# Substitutions in a minibinder against a DUF6966 domain-containing protein

The target is a DUF6966 domain-containing protein from Gammaproteobacteria.

Target sequence: MKNVTLLISEIEKIIELLVSVGETNWVGSFNNFRQKLDSTNAENLETLRSEILRVYGGMGSFSDLVLYEQGQPMIKENQKLDELRTELFRILNDR

Starting binder: SESERRFRRALQRYVRLAEQAADAEAAEYYMNYFLERHGKDMTPEQYEEAKRLLEELVEEKRRAE

The two are predicted to dock like this:
Amino acid sequence: MKNVTLLISEIEKIIELLVSVGETNWVGSFNNFRQKLDSTNAENLETLRSEILRVYGGMGSFSDLVLYEQGQPMIKENQKLDELRTELFRILNDR
Amino acid sequence: SESERRFRRALQRYVRLAEQAADAEAAEYYMNYFLERHGKDMTPEQYEEAKRLLEELVEEKRRAE
Repeated sequence: MKNVTLLISEIEKIIELLVSVGETNWVGSFNNFRQKLDSTNAENLETLRSEILRVYGGMGSFSDLVLYEQGQPMIKENQKLDELRTELFRILNDR
Repeated sequence: SESERRFRRALQRYVRLAEQAADAEAAEYYMNYFLERHGKDMTPEQYEEAKRLLEELVEEKRRAE
């Protein structure tokens, strides 16, 4: 993992978006990741990287989350979520 | 298998989203979002099943409008 600061920054952007739209299921998980990253050392980073990558565990996971209100998709917010999920995945796989 | 169970759970989620969608355009958005994001993670059989099912839901909603 080359850049823990960049990883934390990306996670914070995801939390901000999820809070702003009232999506609370994943906020707790991402807050936990951020707290662990703030207190981790180099040896624990690979374990934590693997833990975070599990949210991309395929269909039915964070990767499938779509934001909506009263049956209407939140188009701009979903575009932002897609960007953030893609960038987080890239950061996690950039060893 | 775990992969098949994950596919079934995700598909069921998107079926419910399409059924509860405000209109056919919203239902089509959910379908395209699912297929575009996860098509590469599906077997060809899973992809065709999801596409067929979700397209039928979009069309049913369009006919009801």

Every structure and binding outcome described here is a computed prediction, and none has been measured.

## A10->L

Replacing A10 in the binder's first helix with leucine gives a mutant that scores below the starting design, which remains the incumbent. The alanine rests against target M59, whereas the leucine mutant cannot be placed on the target with confidence. Leucine is also hydrophobic but much larger, so the likely explanation is that the space beside M59 suits little more than a methyl group.

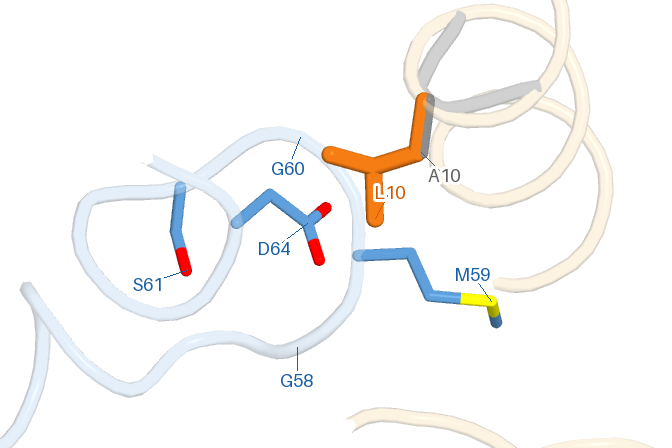
A10->L laid onto the incumbent's pose, with the old side chain in gray, the new one in orange and target G58, M59, G60, S61 and D64 in blue. Here and below, any dashes link polar atoms that lie close in one sampled model; the description keeps to bonds found in a majority of the models.

## H38->S

H38->S, in the binder's second helix, is predicted to improve binding greatly, and this mutant becomes the incumbent. The histidine lies against target M59, S63 and D64 and hydrogen-bonds to D64. Serine gives up the packing but keeps a hydrogen bond to the same aspartate. Around it, binder R37 now meets target D64 and binder D41 meets target M59, while binder Y14 loses its packing against D64. Removing the bulky ring may let this part of the helix settle more comfortably against the target loop.

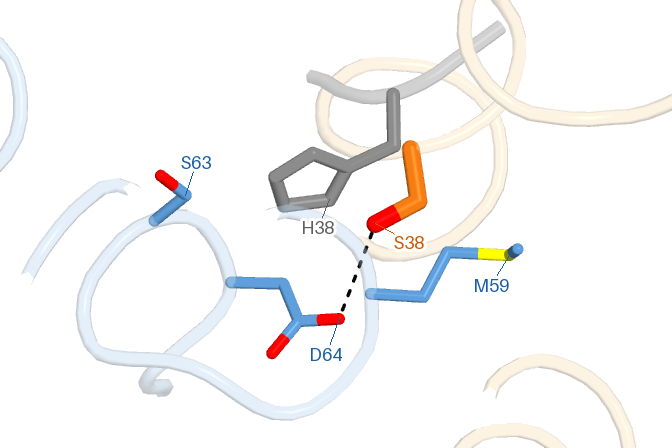
H38->S with target M59, S63 and D64.

## A21->S

With serine in place of binder A21, in the loop between the helices, the mutant scores far below the incumbent and is dropped. Either residue only grazes target G71. Farther away, binder Y33 loses both its hydrogen bond and its packing with target D82. A shift in the loop's preferred shape is possible, but the local contacts do not explain so large a drop.

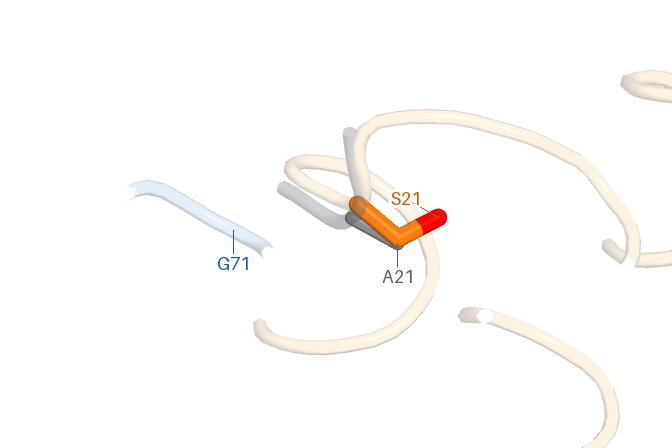
A21->S beside target G71.

## A26->E

The substitution A26->E in the binder's second helix is predicted to impair binding severely, so alanine stays. Its methyl group sits against target P73, and with glutamate there is no reliable model of the complex. A long, charged side chain probably fits poorly where the helix comes close to a nonpolar proline ring.

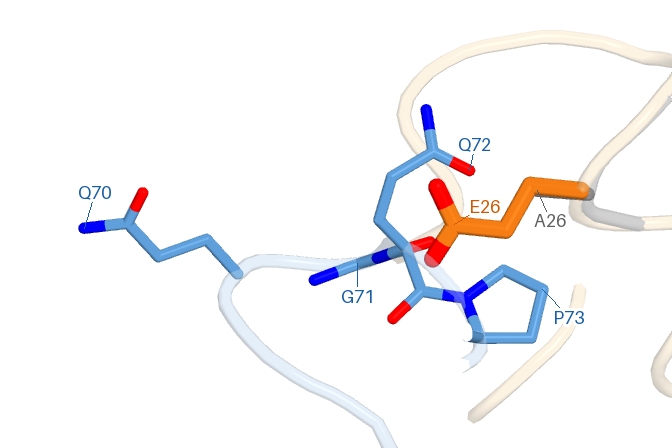
A26->E overlaid on the incumbent's pose, with target Q70, G71, Q72 and P73.

## D23->N

Changing binder loop residue D23 to asparagine leaves predicted binding about the same, and the incumbent is retained. Both side chains make only glancing contact with target Q72 in these models. Asparagine preserves the size and polarity of aspartate, which suggests that the negative charge itself matters little here.

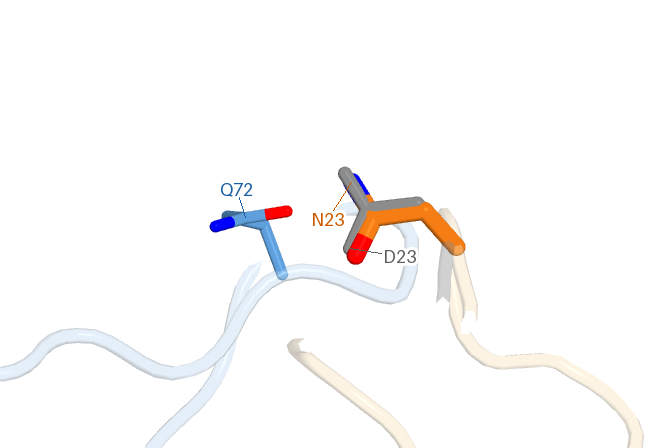
D23->N next to target Q72.

## M42->E

The M42->E mutant scores far below the incumbent and is set aside. Binder M42, in the loop after the second helix, leans on target M59, and the glutamate version has no dependable bound arrangement. Two methionines make a flexible, nonpolar contact. Putting a carboxylate there would remove that contact and could force a charge partly out of water.

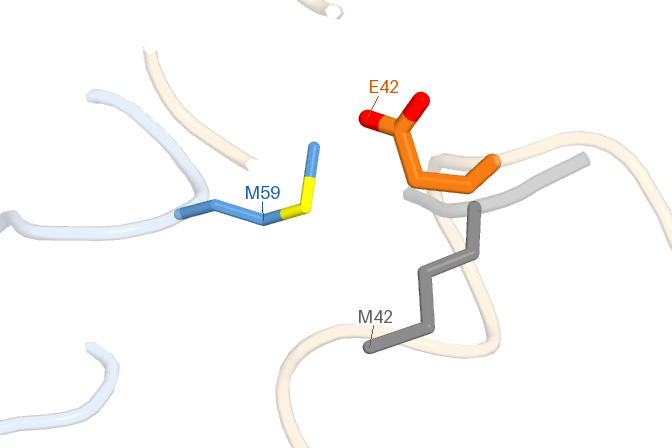
M42->E superimposed on the incumbent's pose, with target M59.

## L17->M

Methionine at binder position 17, in the first helix, is predicted to impair binding strongly, and leucine is kept. The leucine touches target Y68, while methionine reaches both Y68 and target V66. The contacts therefore do not account for the result. Branched leucine may offer a better shape with less flexibility to lose on binding, but in any case touching more of the target does not guarantee a better design.

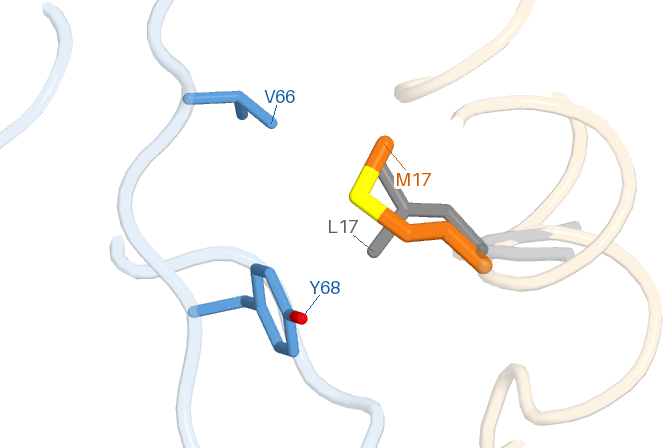
L17->M with target V66 and Y68.

## Y14->L

Y14->L, also in the binder's first helix, scores far below the incumbent and is not carried forward. The tyrosine hydrogen-bonds to the backbone of target D64 and lies against target V66. With leucine, the binder's placement becomes uncertain. Leucine is shorter and has no hydroxyl, so it probably cannot replace a residue that supplies both a nonpolar surface and a polar link to the target's main chain.

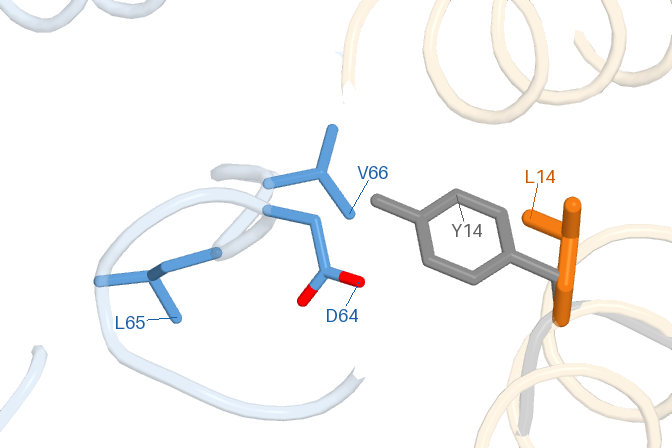
Y14->L laid onto the incumbent's pose, with target D64, L65 and V66.

## F7->W

Enlarging binder F7 to tryptophan is predicted to impair binding greatly, so the incumbent stands. From the first helix, the phenylalanine contacts target M59, as do binder A10, D41 and M42. The tryptophan mutant yields no trustworthy complex. Its larger ring system may crowd this cluster, even though the position stays aromatic.

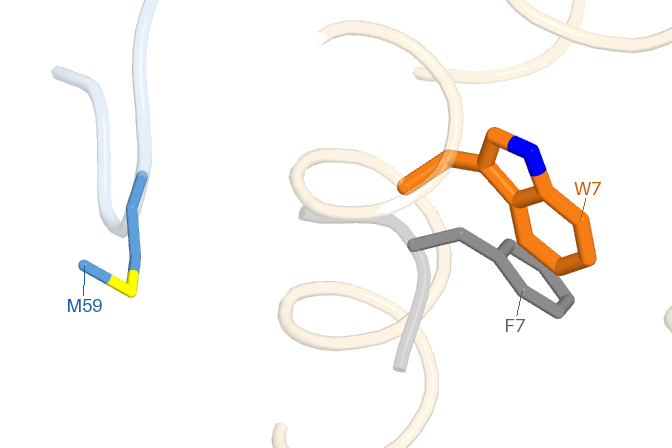
F7->W near target M59.

## Y30->F

The Y30->F mutant, altered in the binder's second helix, scores far above the incumbent and replaces it, so H38->S and Y30->F now go forward together. The tyrosine nestles against target V66, Y68 and P73 and hydrogen-bonds to the backbone of target G71. Phenylalanine keeps the nonpolar contacts and simply rests against G71. Nearby, binder Y33 gains packing with target L65 and gives up its packing and hydrogen bond with target D82.

This patch appears to favor the aromatic ring without its hydroxyl. A hydrogen bond may not repay the cost of taking a polar group out of water, or it may hold the ring away from its best fit.

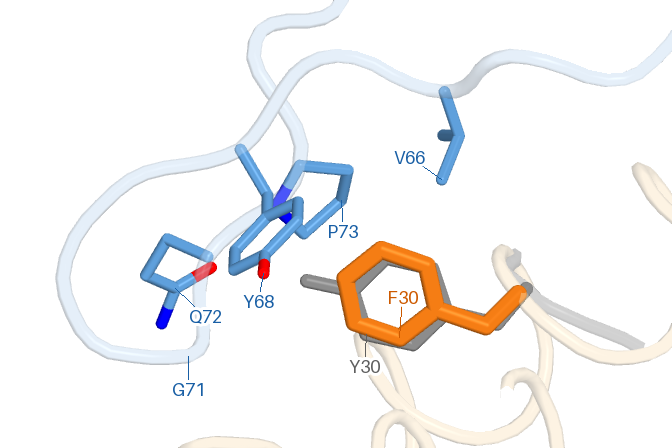
Y30->F among target V66, Y68, G71, Q72 and P73.

## Y33->F

Y33->F, about a turn farther along the same binder helix, scores below the incumbent, and tyrosine stays. In the incumbent, Y33 lies against target L65, V66 and N78 and hydrogen-bonds to the L65 backbone and to target R85. Phenylalanine retains the packing and also touches target D64, but it can form neither hydrogen bond. Unlike the hydroxyl at binder position 30, this one seems to have polar partners that make it worth keeping.

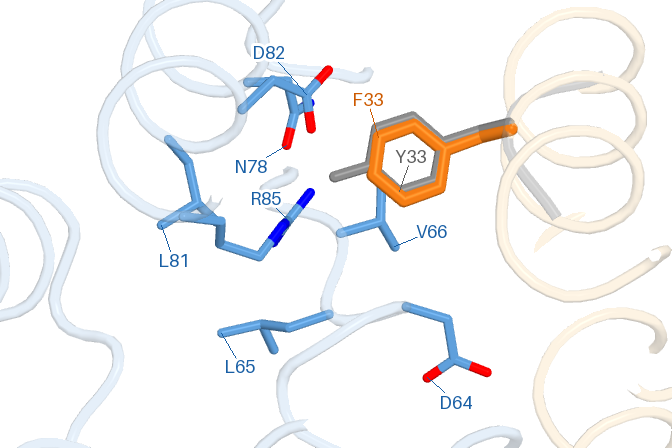
Y33->F with target D64, L65, V66, N78, L81, D82 and R85.

## A22->Q

Glutamine in place of binder loop residue A22 scores about level with the incumbent and is not adopted. The main-chain hydrogen bond to target G71 survives, as does the contact with target Q72, though packing against G71 is lost. Elsewhere, binder Y33 trades target L65 for D82, binder R37 gains a hydrogen bond to the backbone of target S63, and binder D23 loses its bond to Q72. The position may tolerate the change because its hydrogen bond does not involve the side chain.

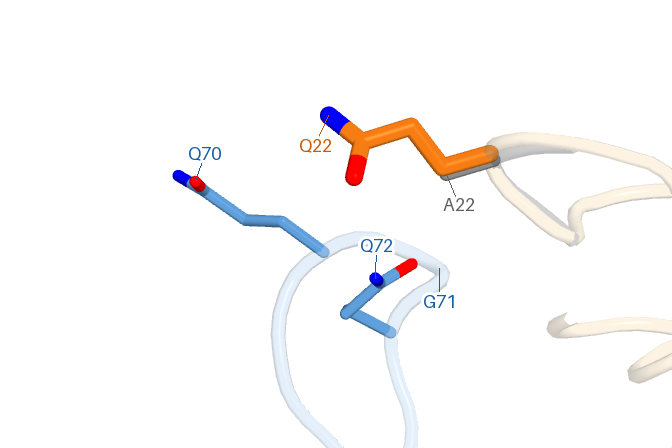
A22->Q alongside target Q70, G71 and Q72.

## F30->L

Leucine at binder position 30 is predicted to impair binding severely, so phenylalanine is retained. The ring spans target V66, Y68, G71 and P73, but leucine reaches only V66 and Y68. Binder Y29 also loses its hydrogen bond to target N78, and binder Y33 its packing with target L65. New hydrogen bonds, a backbone one between binder L17 and target Y68 and another between Y33 and target D82, evidently do not compensate. Taken with Y30->F, this suggests that the site needs a broad, flat ring as well as hydrophobicity.

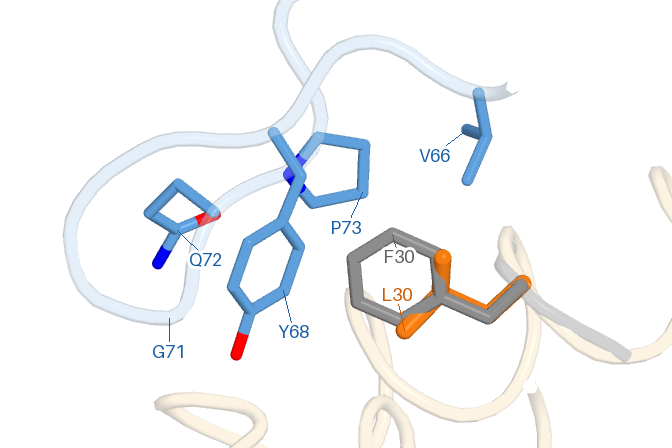
F30->L among target V66, Y68, G71, Q72 and P73.

## Y29->L

The substitution Y29->L in the binder's second helix scores far below the incumbent and is discarded. The tyrosine covers target P73 and I75 and hydrogen-bonds to target N78, while the leucine mutant finds no convincing position on the target. Leucine lacks both the ring and the hydroxyl, so this mutant cannot show which loss matters more.

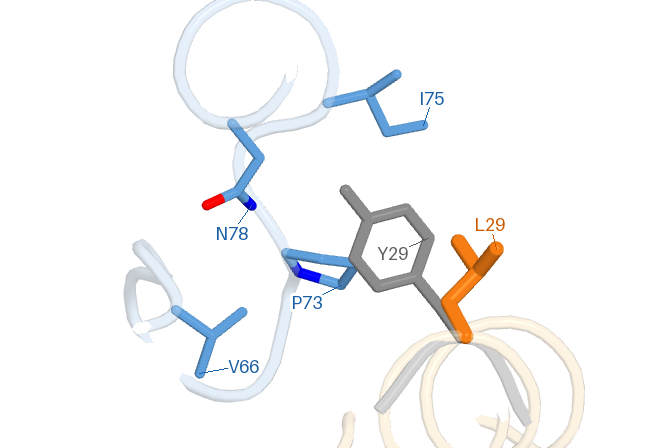
Y29->L overlaid on the incumbent's pose, with target V66, P73, I75 and N78.

## S38->A

Predicted binding is essentially unchanged by S38->A, and the incumbent keeps its serine. Binder S38 hydrogen-bonds to target D64, whereas alanine only brushes D64 and target M59. Binder Y33 again shifts from target L65 to D82, binder R37 bonds to the backbone of target S63, and binder M42 loses its contact with M59. Since the serine's hydrogen bond appears dispensable, the earlier gain from H38->S probably comes mainly from having a smaller side chain.

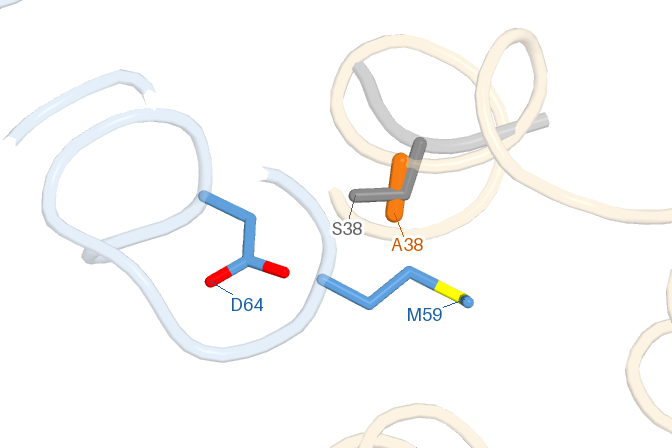
S38->A with target M59 and D64.

## A26->E

Tried on the incumbent that carries Y30->F, A26->E is again predicted to impair binding greatly and is rejected. Binder A26 still sits against target P73, and the glutamate mutant once more lacks a reliable bound model. Removing the hydroxyl at nearby binder position 30 apparently does nothing to make this spot accept a large, charged residue.

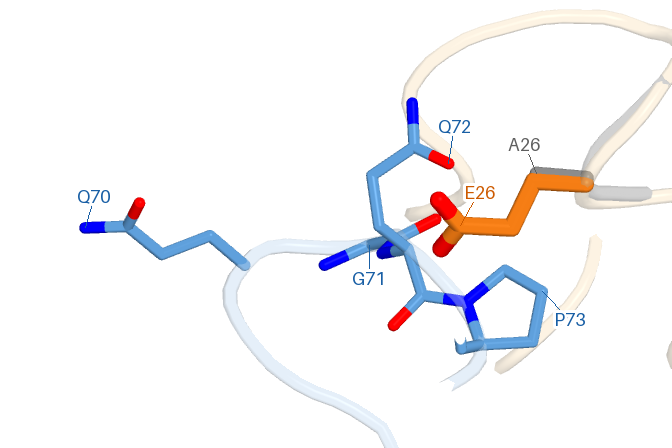
A26->E superimposed on the incumbent's pose, near target Q70, G71, Q72 and P73.

## Q20->H

The Q20->H mutant scores on a par with the incumbent, which stays in place. At the end of the binder's first helix, glutamine and histidine alike scarcely reach target G71. Binder Y33 gains packing and a hydrogen bond with target D82 while losing its packing with target L65, and binder R37 bonds to the backbone of target S63. The neutral result is consistent with a position on the rim of the interface.

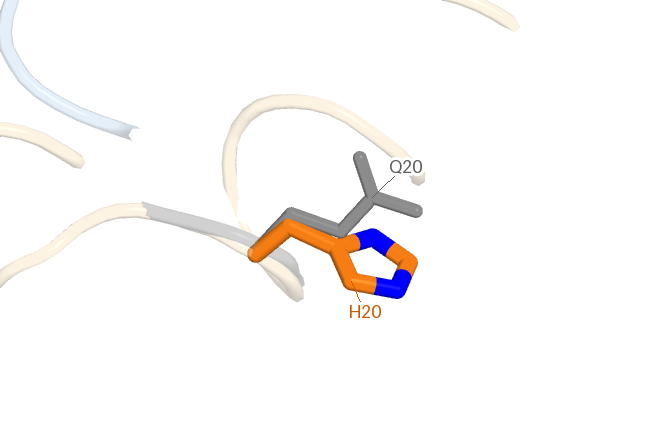
Q20->H, with no target residue near enough to be drawn.

## D23->L

With leucine replacing binder D23, the mutant scores far below the incumbent and is not kept. In this incumbent the aspartate hydrogen-bonds to target Q72, and with leucine the complex cannot be modelled confidently. Asparagine is tolerated here on the earlier background, so the loop probably needs a small polar residue, charged or not. Such a residue could both engage Q72 and support the turn into the second helix.

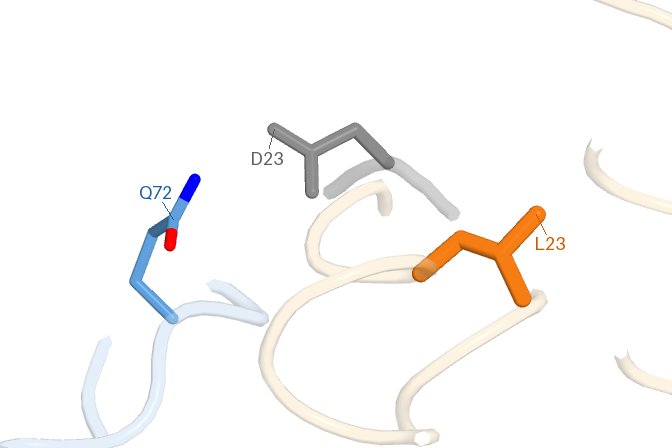
D23->L laid onto the incumbent's pose, with target Q72.

## The design with H38->S and Y30->F

The best design overall carries H38->S and Y30->F. It scores far above the starting binder, and its interface is predicted with confidence.

Final binder: SESERRFRRALQRYVRLAEQAADAEAAEYFMNYFLERSGKDMTPEQYEEAKRLLEELVEEKRRAE

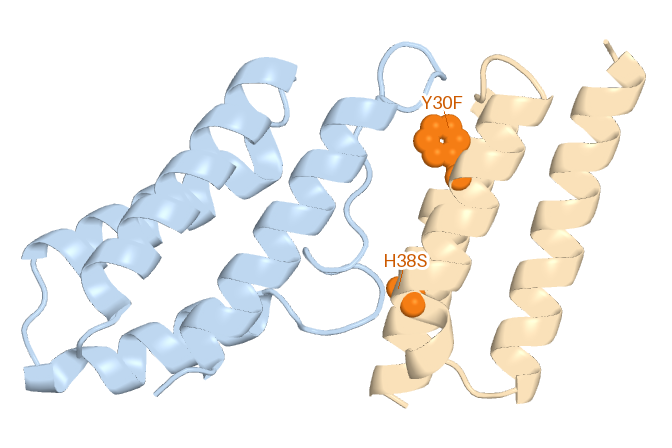
The whole final complex, with the target in pale blue, the binder in pale orange and the side chains from H38->S and Y30->F as orange spheres.

## What the target wants from a binder

The predictions favor aromatic side chains along the target surface that runs from V66 through Y68 and P73 to I75. Binder position 30 does best with phenylalanine, ahead of both tyrosine and leucine. Binder positions 14, 29 and 33 favor tyrosines, which combine packing with hydrogen bonds: Y14 to the backbone of target D64, Y29 to target N78, and Y33 to target R85 and the L65 backbone. Against target Y68, leucine is preferred to methionine at binder position 17.

Around target M59, the models favor a closely fitted nonpolar group of binder F7, A10 and M42, with a small residue such as serine or alanine at binder position 38. Binder A26 provides a similarly compact contact with target P73. In the binder loop, position 22 bonds through its backbone to target G71, and position 23 suits aspartate or asparagine. The final model also has salt bridges from binder R13 to target D64 and from binder R37 to target D82, although no substitution tests them.

The predictions argue against extra bulk at binder positions 7, 10 and 38, glutamate at 26 or 42, and leucine in place of the rings at 14, 29 and 30 or the polar residue at 23. They also disfavor removing the hydroxyl of binder Y33 and, for reasons the contacts leave unclear, putting serine at binder position 21.